# Changes to a minibinder against a RelE/ParE family toxin

The target was a type II toxin-antitoxin system RelE/ParE family toxin from Bacteroidota.

Target sequence: MRYKLIIQPEVFEDIQQGIDWYNSRQKGLGKRFFNAVQHEYKTLRVNPGFQVRYDEVKCLPVKKFPYMIHYYINEESKTVVIMGVINTYLNPSIWEKRTGKIN

Starting binder sequence: MKKLSKEELKKIKDLAKKDKKELKKDAEDFLKKLIKIFGNNPRKIYDYYIQALEKGILSEKEVRARFLYLGLFGDDEYLDVVNEYLEKQ

The two are predicted to dock like this:
């Protein structure tokens, strides 16, 4: 069984910037980054229930890359809302602005 | 590979403009609109966006955003064509 995914517009920019950066470092690395993100998205569709570090917002690490997927689950509608795909070394205040008050 | 008509390409450009304005909501609806236009055919949708890019109807950033969308929301066949695109970058 799968959850519906909703992706905030900023997330497409997050992923595109990551792809561009990794391609500037090594040809083909942007593709690897995108596929790593996509693999984690497949997990979120089926089993989004990972432990959350902050109240109401969950994090899922992207394997092999220093990125995390920030999301929350609306269990009533069986929906996962993707809030960001953020480099783990960025300023935490960026996360706070995007995640805002969920409730 | 058959080239797309100007009217077909204009329809995609108009949809991309509308979707860009509404991307903060539910991106899944945009895939449904593409399927209504082109059928559930990942190769045809991919080729359409490549021609739109080559003819300058959509910008590189617009097409890349659409391919990321297809790779995330589509089935594995969509991911396959998206990976072909990413490999060429």
């Amino acid at each position: 069984m799968r959850y519906k995914l909703i992706i905030q517009p900023e997330v497409f920019e997050d992923i595109q910037q990551g792809i561009d950066w990794y391609n500037s470092r090594q040809k083909g690395l942007g593709k690897r980054f995108f596929n790593a993100v996509q693999h984690e998205y497949k997990t979120l569709r089926v089993n989004p229930g990972f432990q959350v570090r902050y109240d109401e917002v969950k994090c899922l690490p992207v394997k092999k890359f220093p990125y995390m997927i920030h999301y929350y689950i609306n269990e009533e509608s069986k929906t996962v809302v993707i809030m960001g795909v953020i480099n783990t070394y960025l300023n935490p205040s960026i996360w706070e602005k995007r995640t805002g008050k969920i409730n | 590979m058959k080239k797309l008509s100007k009217e077909e390409l204009k329809k995609i450009k108009d949809l991309a403009k509308k979707d860009k304005k509404e991307l903060k909501k539910d991106a899944e609806d945009f895939l449904k609109k593409l399927i209504k236009i082109f059928g559930n055919n990942p190769r045809k949708i991919y080729d359409y966006y490549i021609q739109a890019l080559e003819k300058g109807i959509l910008s590189e950033k617009e097409v890349r955003a659409r391919f990321l969308y297809l790779g995330l929301f589509g089935d594995d066949e969509y991911l396959d064509v998206v990976n072909e695109y990413l490999e060429k970058q």

All structures and binding outcomes described here were computed, and none was tested by experiment.

(1) The starting binder received three changes: L to I at position 68, F to H at 73 and L to I at 86. Predicted binding was improved, and this variant became the current lead. In binder helix 4, I68 kept target F12, I15, Q16 and F34 but released I19. H73 gave up target I7 and hydrogen-bonded to Y41 and R45, which a phenylalanine ring could not do. In helix 5, I86 added contact with target G30 and a backbone hydrogen bond to N23. These bonds plausibly helped, although no change was tested alone.

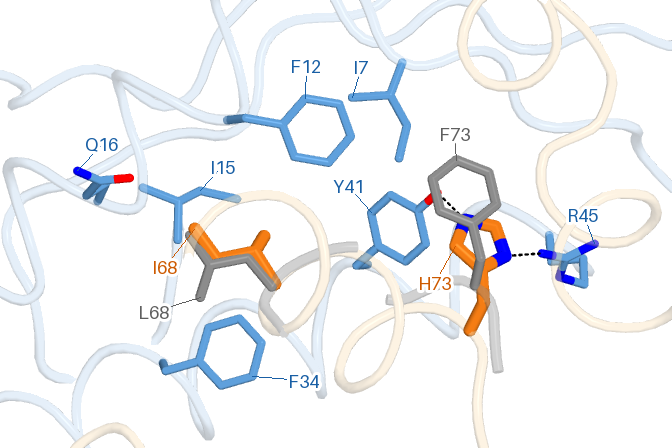
L to I at 68 and F to H at 73, with old side chains gray, new ones orange and target residues, including F12, F34, Y41 and R45, blue. Only one of the repeated predictions is pictured each time, with dashes for its possible hydrogen bonds; the text counts only contacts that most of the models share.

(2) Changing K to Y at position 25, A to Y at 65, G to A at 71 and I to L at 86 was predicted to diminish binding greatly. No reliable complex emerged. A65 had rested against target F12, and G71 had grazed F34 and Q38, so larger side chains there may have crowded the interface.

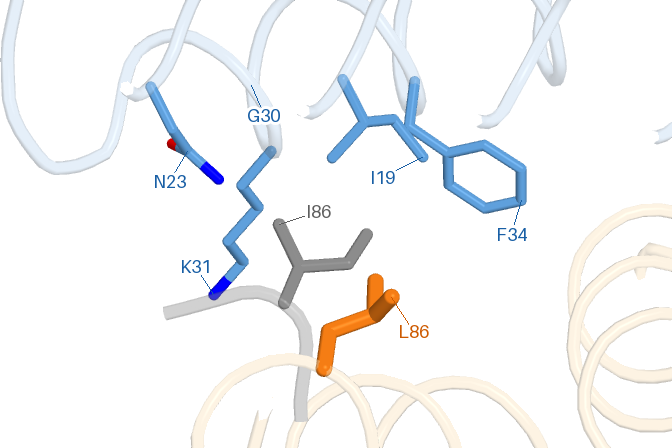
I to L at 86, beside target I19, N23, G30, K31 and F34.

(3) With D to S at positions 26 and 76, L to F at 79 and E to V at 87, predicted binding was sharply reduced. The binder could not be placed with confidence. Valine could not keep the salt bridge from E87 to target K31, and phenylalanine may have fitted poorly where L79 had met target F34 and Q38.

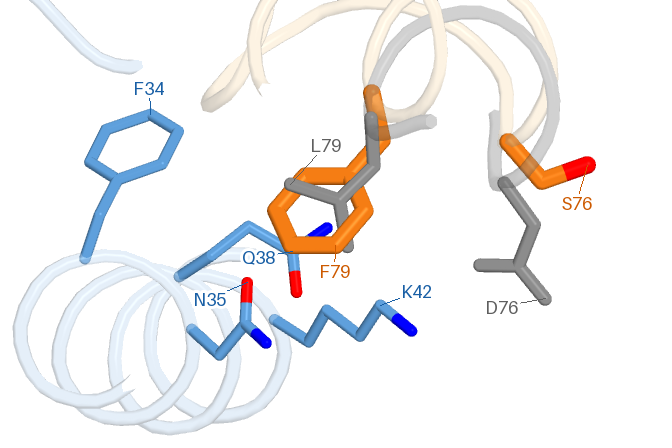
L to F at 79 and D to S at 76, near target F34, Q38 and K42.

(4) This variant combined L to N at position 23, L to P at 72, L to Y at 79 and I to L at 86. Predicted binding fell steeply, leaving no dependable model of the complex. Proline probably disturbed helix 4 just where L72 had lain against target F34, Q38 and Y41, though the other changes also altered contacting residues.

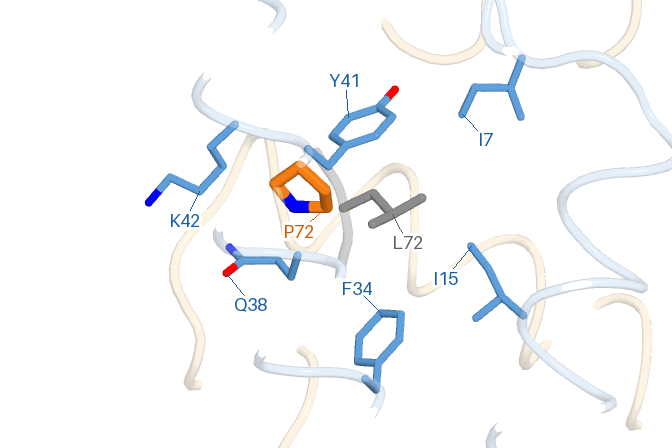
L to P at 72, laid onto the earlier pose beside target F34, Q38 and Y41.

(5) The changes L to E at position 23, D to L at 26, Y to R at 69 and L to K at 72 greatly reduced predicted binding. The binder's placement was uncertain. L23 and Y69 had covered target F12, and L72 had covered F34 and Y41, so charged groups probably suited this aromatic surface poorly.

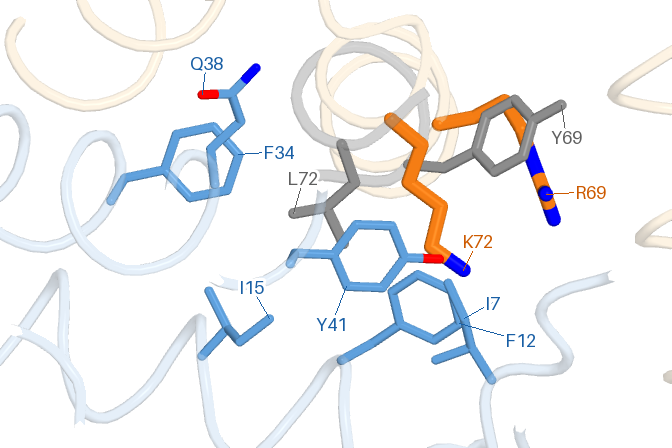
L to K at 72 and Y to R at 69, laid onto the earlier pose near target F12, F34 and Y41.

(6) Pairing K to I at position 25 with I to K at 86 was predicted to diminish binding severely. No credible bound arrangement was found. K25 had only brushed target I6, whereas I86 had nestled among I19, G30, K31 and F34. A positive charge in that largely nonpolar site, beside target K31, seemed the likelier cause.

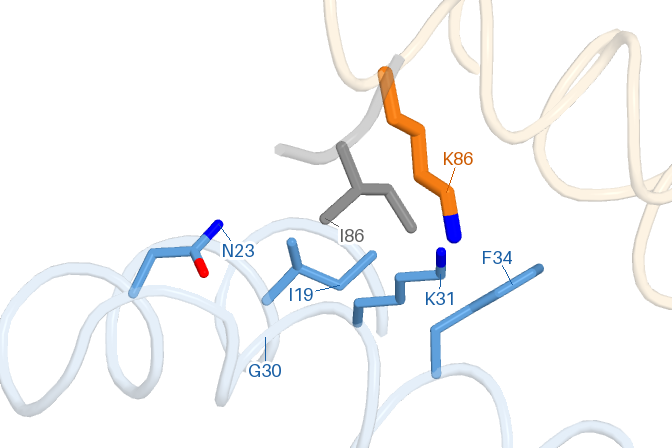
I to K at 86, among target I19, G30, K31 and F34.

(7) After K to R at position 61 and L to A at 72, predicted binding was reduced. The binder shifted, and R61 formed salt bridges with target E13 and D20. A72 touched target I7 and Y41 but lacked leucine's contacts with F34 and Q38. The new charge pairs apparently did not compensate for the lost packing.

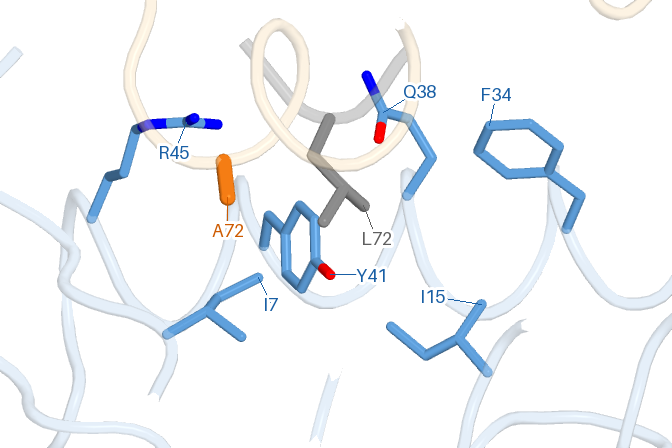
L to A at 72, with target I7, F34, Q38, Y41 and R45.

(8) A variant carrying H to F at position 73, L to E at 79 and I to L at 86 had much weaker predicted binding. F73 lacked the hydrogen bonds to target Y41 and R45, and L86 lost target I19, N23 and G30. E79 exchanged packing against target F34 and Q38 for a salt bridge to K42. Any of these losses could have contributed.

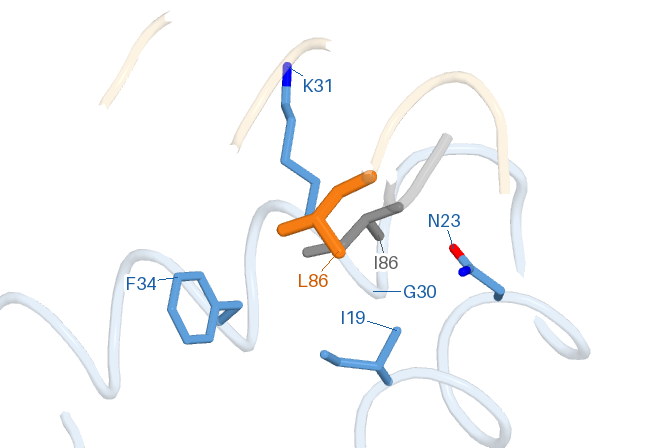
I to L at 86, facing target I19, N23, G30, K31 and F34.

(9) Changing L to F at position 23, L to V at 72 and N to Y at 83 strongly reduced predicted binding, and the complex could not be modelled reliably. Valine may have been too short for the L72 site, and tyrosine too bulky to reproduce the hydrogen bond from N83 to target N35.

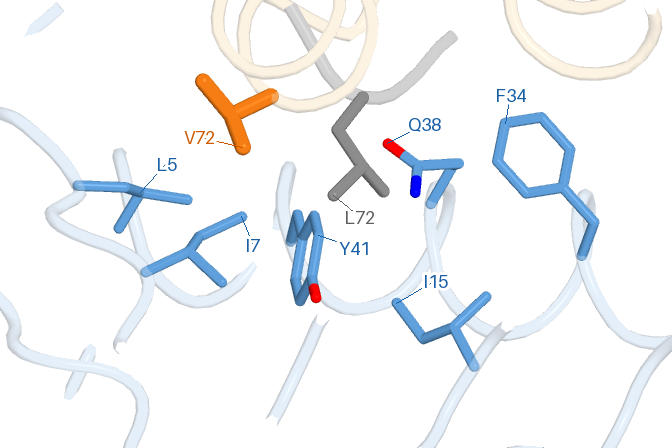
L to V at 72, near target I7, F34, Q38 and Y41.

(10) Together, L to F at position 23 and E to W at 28 were predicted to diminish binding greatly. L23 had touched target F12, and E28 had met target M1 and formed a salt bridge with R45. Neither replacement held a steady contact, and binder I86 also lost its backbone bond to target N23. The added aromatic bulk seemed to find no partner.

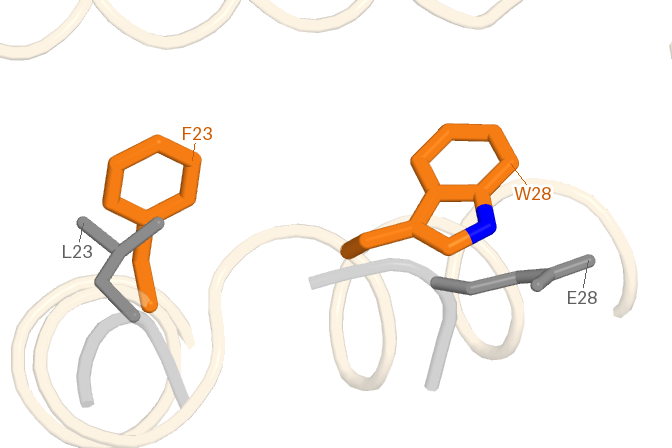
E to W at 28 and L to F at 23, with the old binder laid onto the new pose.

(11) The changes were R to N at position 64, L to Q at 72, L to F at 79 and I to Q at 86. Predicted binding dropped sharply, with no trustworthy placement. L72 and I86 had both contacted target F34, and polar amides were probably costly to bury there.

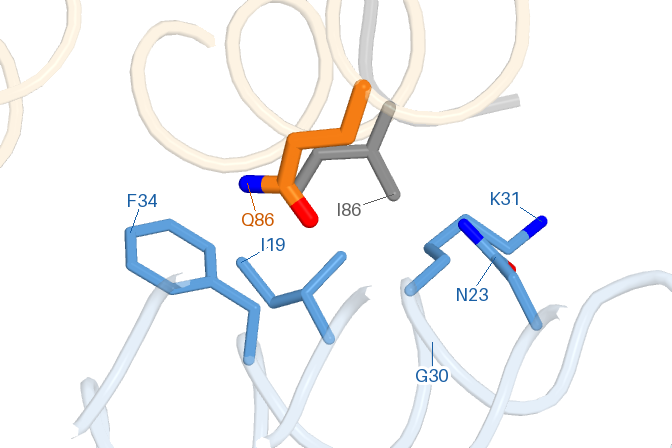
I to Q at 86, laid onto the earlier pose beside target I19, K31 and F34.

(12) With K to Y at position 61, L to Y at 72 and E to D at 87, predicted binding was greatly reduced. The bound geometry remained unresolved. One possible cause was that tyrosine overfilled the space L72 had occupied between target F34, Q38 and Y41.

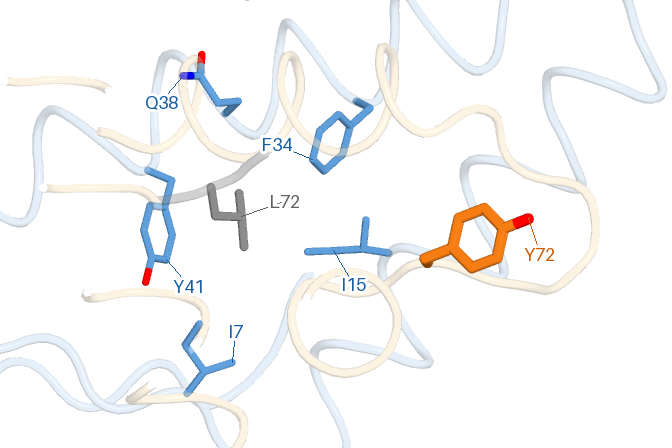
L to Y at 72, laid onto the earlier pose among target F34, Q38 and Y41.

(13) Changing E to K at position 60 and R to A at 64 was predicted to boost binding, and both changes passed into the current lead. Position 60 had no steady target contact before or after. A64 still touched target Q16 but gave up arginine's salt bridge to D20. The contacts did not explain the gain, though they showed that this bridge was dispensable.

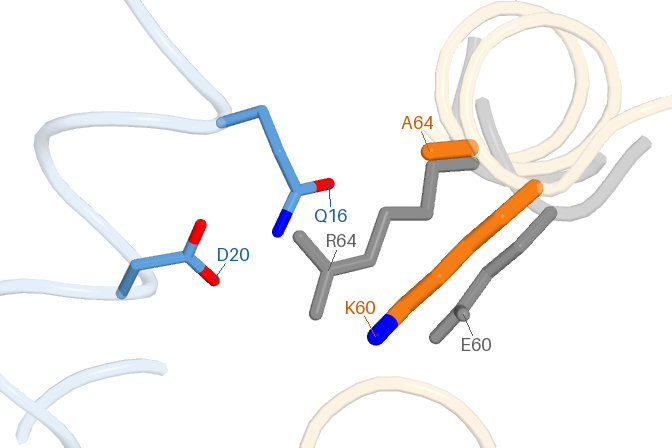
R to A at 64 and E to K at 60, with target Q16 and D20.

(14) After A to P at position 27, Y to F at 85 and E to D at 87, predicted binding was essentially unchanged, and the current lead was retained. P27 picked up target I6, while position 85 stayed out of steady contact. D87 preserved the salt bridge to target K31, suggesting that either acid could serve.

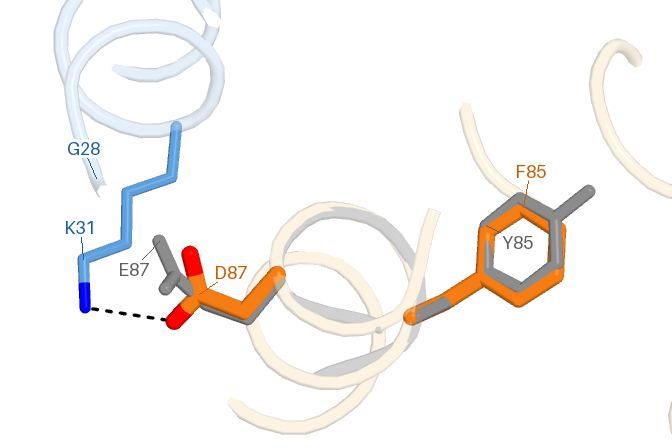
E to D at 87 and Y to F at 85, with target G28 and K31.

(15) The combination of A to Q at position 65, I to N at 86 and Q to R at 89 reduced predicted binding. Q65 still met target F12. N86 kept target I19 and hydrogen-bonded to Q16 but lost N23, G30, K31 and F34, and binder E87 parted from K31. A new salt bridge from R89 to target D20 apparently could not offset these losses.

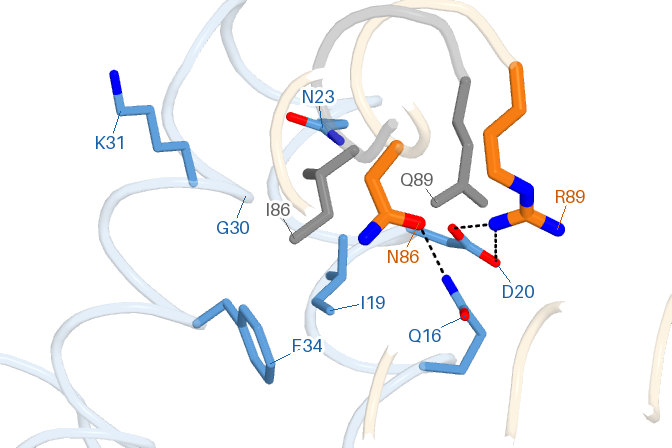
I to N at 86 and Q to R at 89, near target Q16, I19, D20 and F34.

(16) This variant carried A to E at position 64, I to V at 68, H to R at 73 and I to L at 86. Predicted binding was far weaker, and the binder moved. E64 lay near target D20, where like charges probably repelled. V68 lost target Q16 and F34, R73 lacked histidine's bonds to Y41 and R45, and L86 retained only K31 and F34.

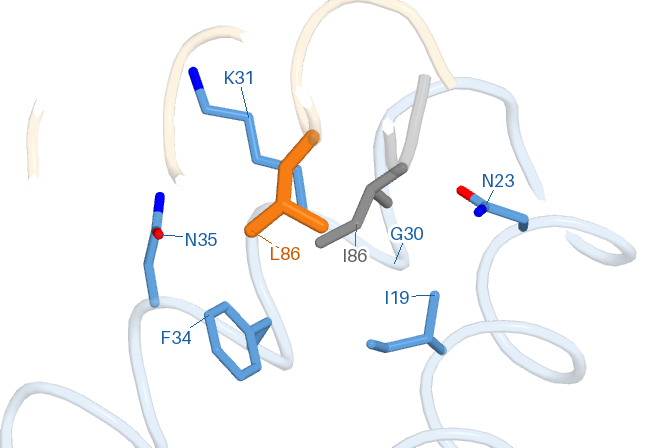
I to L at 86, alongside target I19, K31, F34 and N35.

(17) The changes L to F at position 23, K to E at 24, I to M at 50 and E to D at 87 improved predicted binding, and all entered the current lead. F23 settled against target F12, which L23 had no longer steadily touched, and binder Y69 gained target I7. D87 kept the bridge to target K31, while E24 and M50 made no steady contact. Aromatic packing may have helped, but F23 had made no such contact in variant 10, so its value seemed to depend on context.

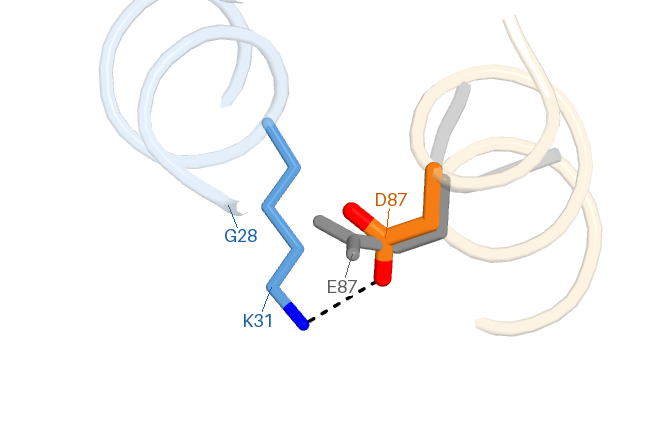
E to D at 87, beside target G28 and K31.

(18) Changing A to V at position 64 and L to M at 72 was predicted to diminish binding greatly. V64, like alanine, only skimmed target Q16. M72 kept target Y41 but left F34 and Q38 for L5 and I7, and binder H73 lost its hold on Y41. Hydrophobicity alone therefore seemed insufficient at 72, where leucine's branched shape probably mattered.

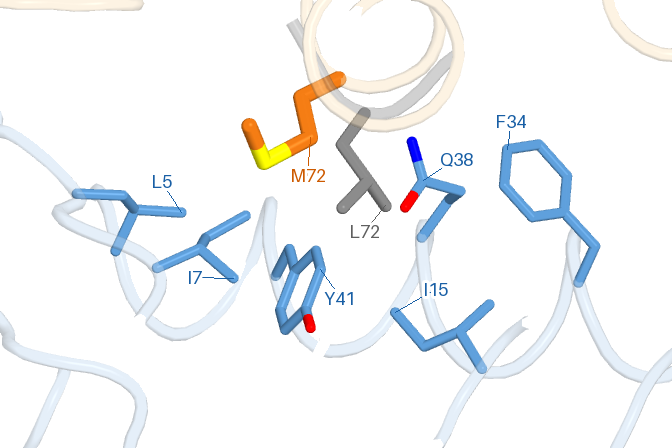
L to M at 72, with target L5, I7, F34, Q38 and Y41.

(19) With A to Q at position 64, L to Y at 72, H to N at 73 and I to A at 86, predicted binding was severely reduced. In a shifted complex, Q64 hydrogen-bonded to target Q16, and Y72 reached the backbone of target Y3 while leaving F34 and Q38. N73 had no steady partner, and A86 held only target F34. The new bonds appeared to be a poor exchange for the old contacts.

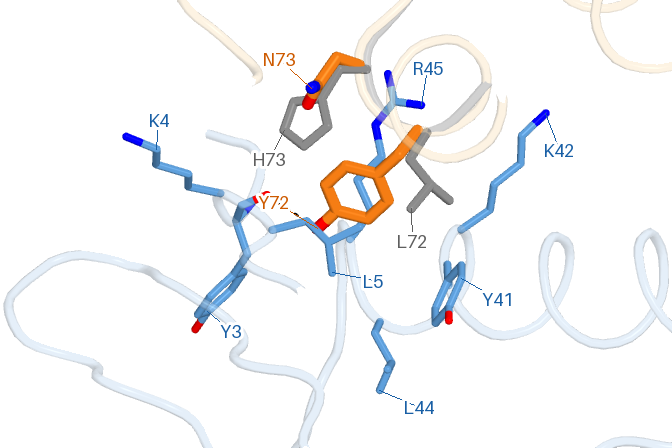
L to Y at 72 and H to N at 73 near target Y3, L5, Y41 and R45, with the old binder laid onto the new pose.

The best design was variant 17, which also carried the changes of variants 1 and 13. Its interface was modelled with confidence, and its predicted binding was far better than that of the starting binder.

Final binder sequence: MKKLSKEELKKIKDLAKKDKKEFEKDAEDFLKKLIKIFGNNPRKIYDYYMQALEKGILSKKEVAARFIYLGLHGDDEYLDVVNEYIDKQ

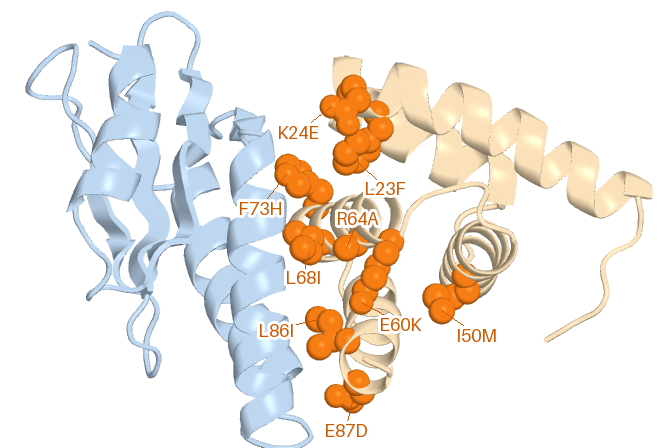
The whole final complex, with the target pale blue, the binder pale orange and side chains that differ from the start as orange spheres.

The predictions favored closely fitted nonpolar side chains on binder helices 4 and 5. I68, L72, L79, V82 and I86 surrounded target F34, while F23, A65, I68 and Y69 covered target F12. Leucine at 72 and isoleucine at 86 had the most support: every variant replacing either had weaker predicted binding, though always alongside other changes.

Around this core, the favored polar residues were histidine at 73 for target Y41 and R45, asparagine at 83 for N35, an acid at 87 for K31, lysine at 61 for E13 and glutamine at 89 for Q16. Alanine sufficed at 64. The predictions disfavored variants with charged or polar groups in the core, proline in helix 4, an acid beside target D20, or new salt bridges gained at the expense of packing against target F34.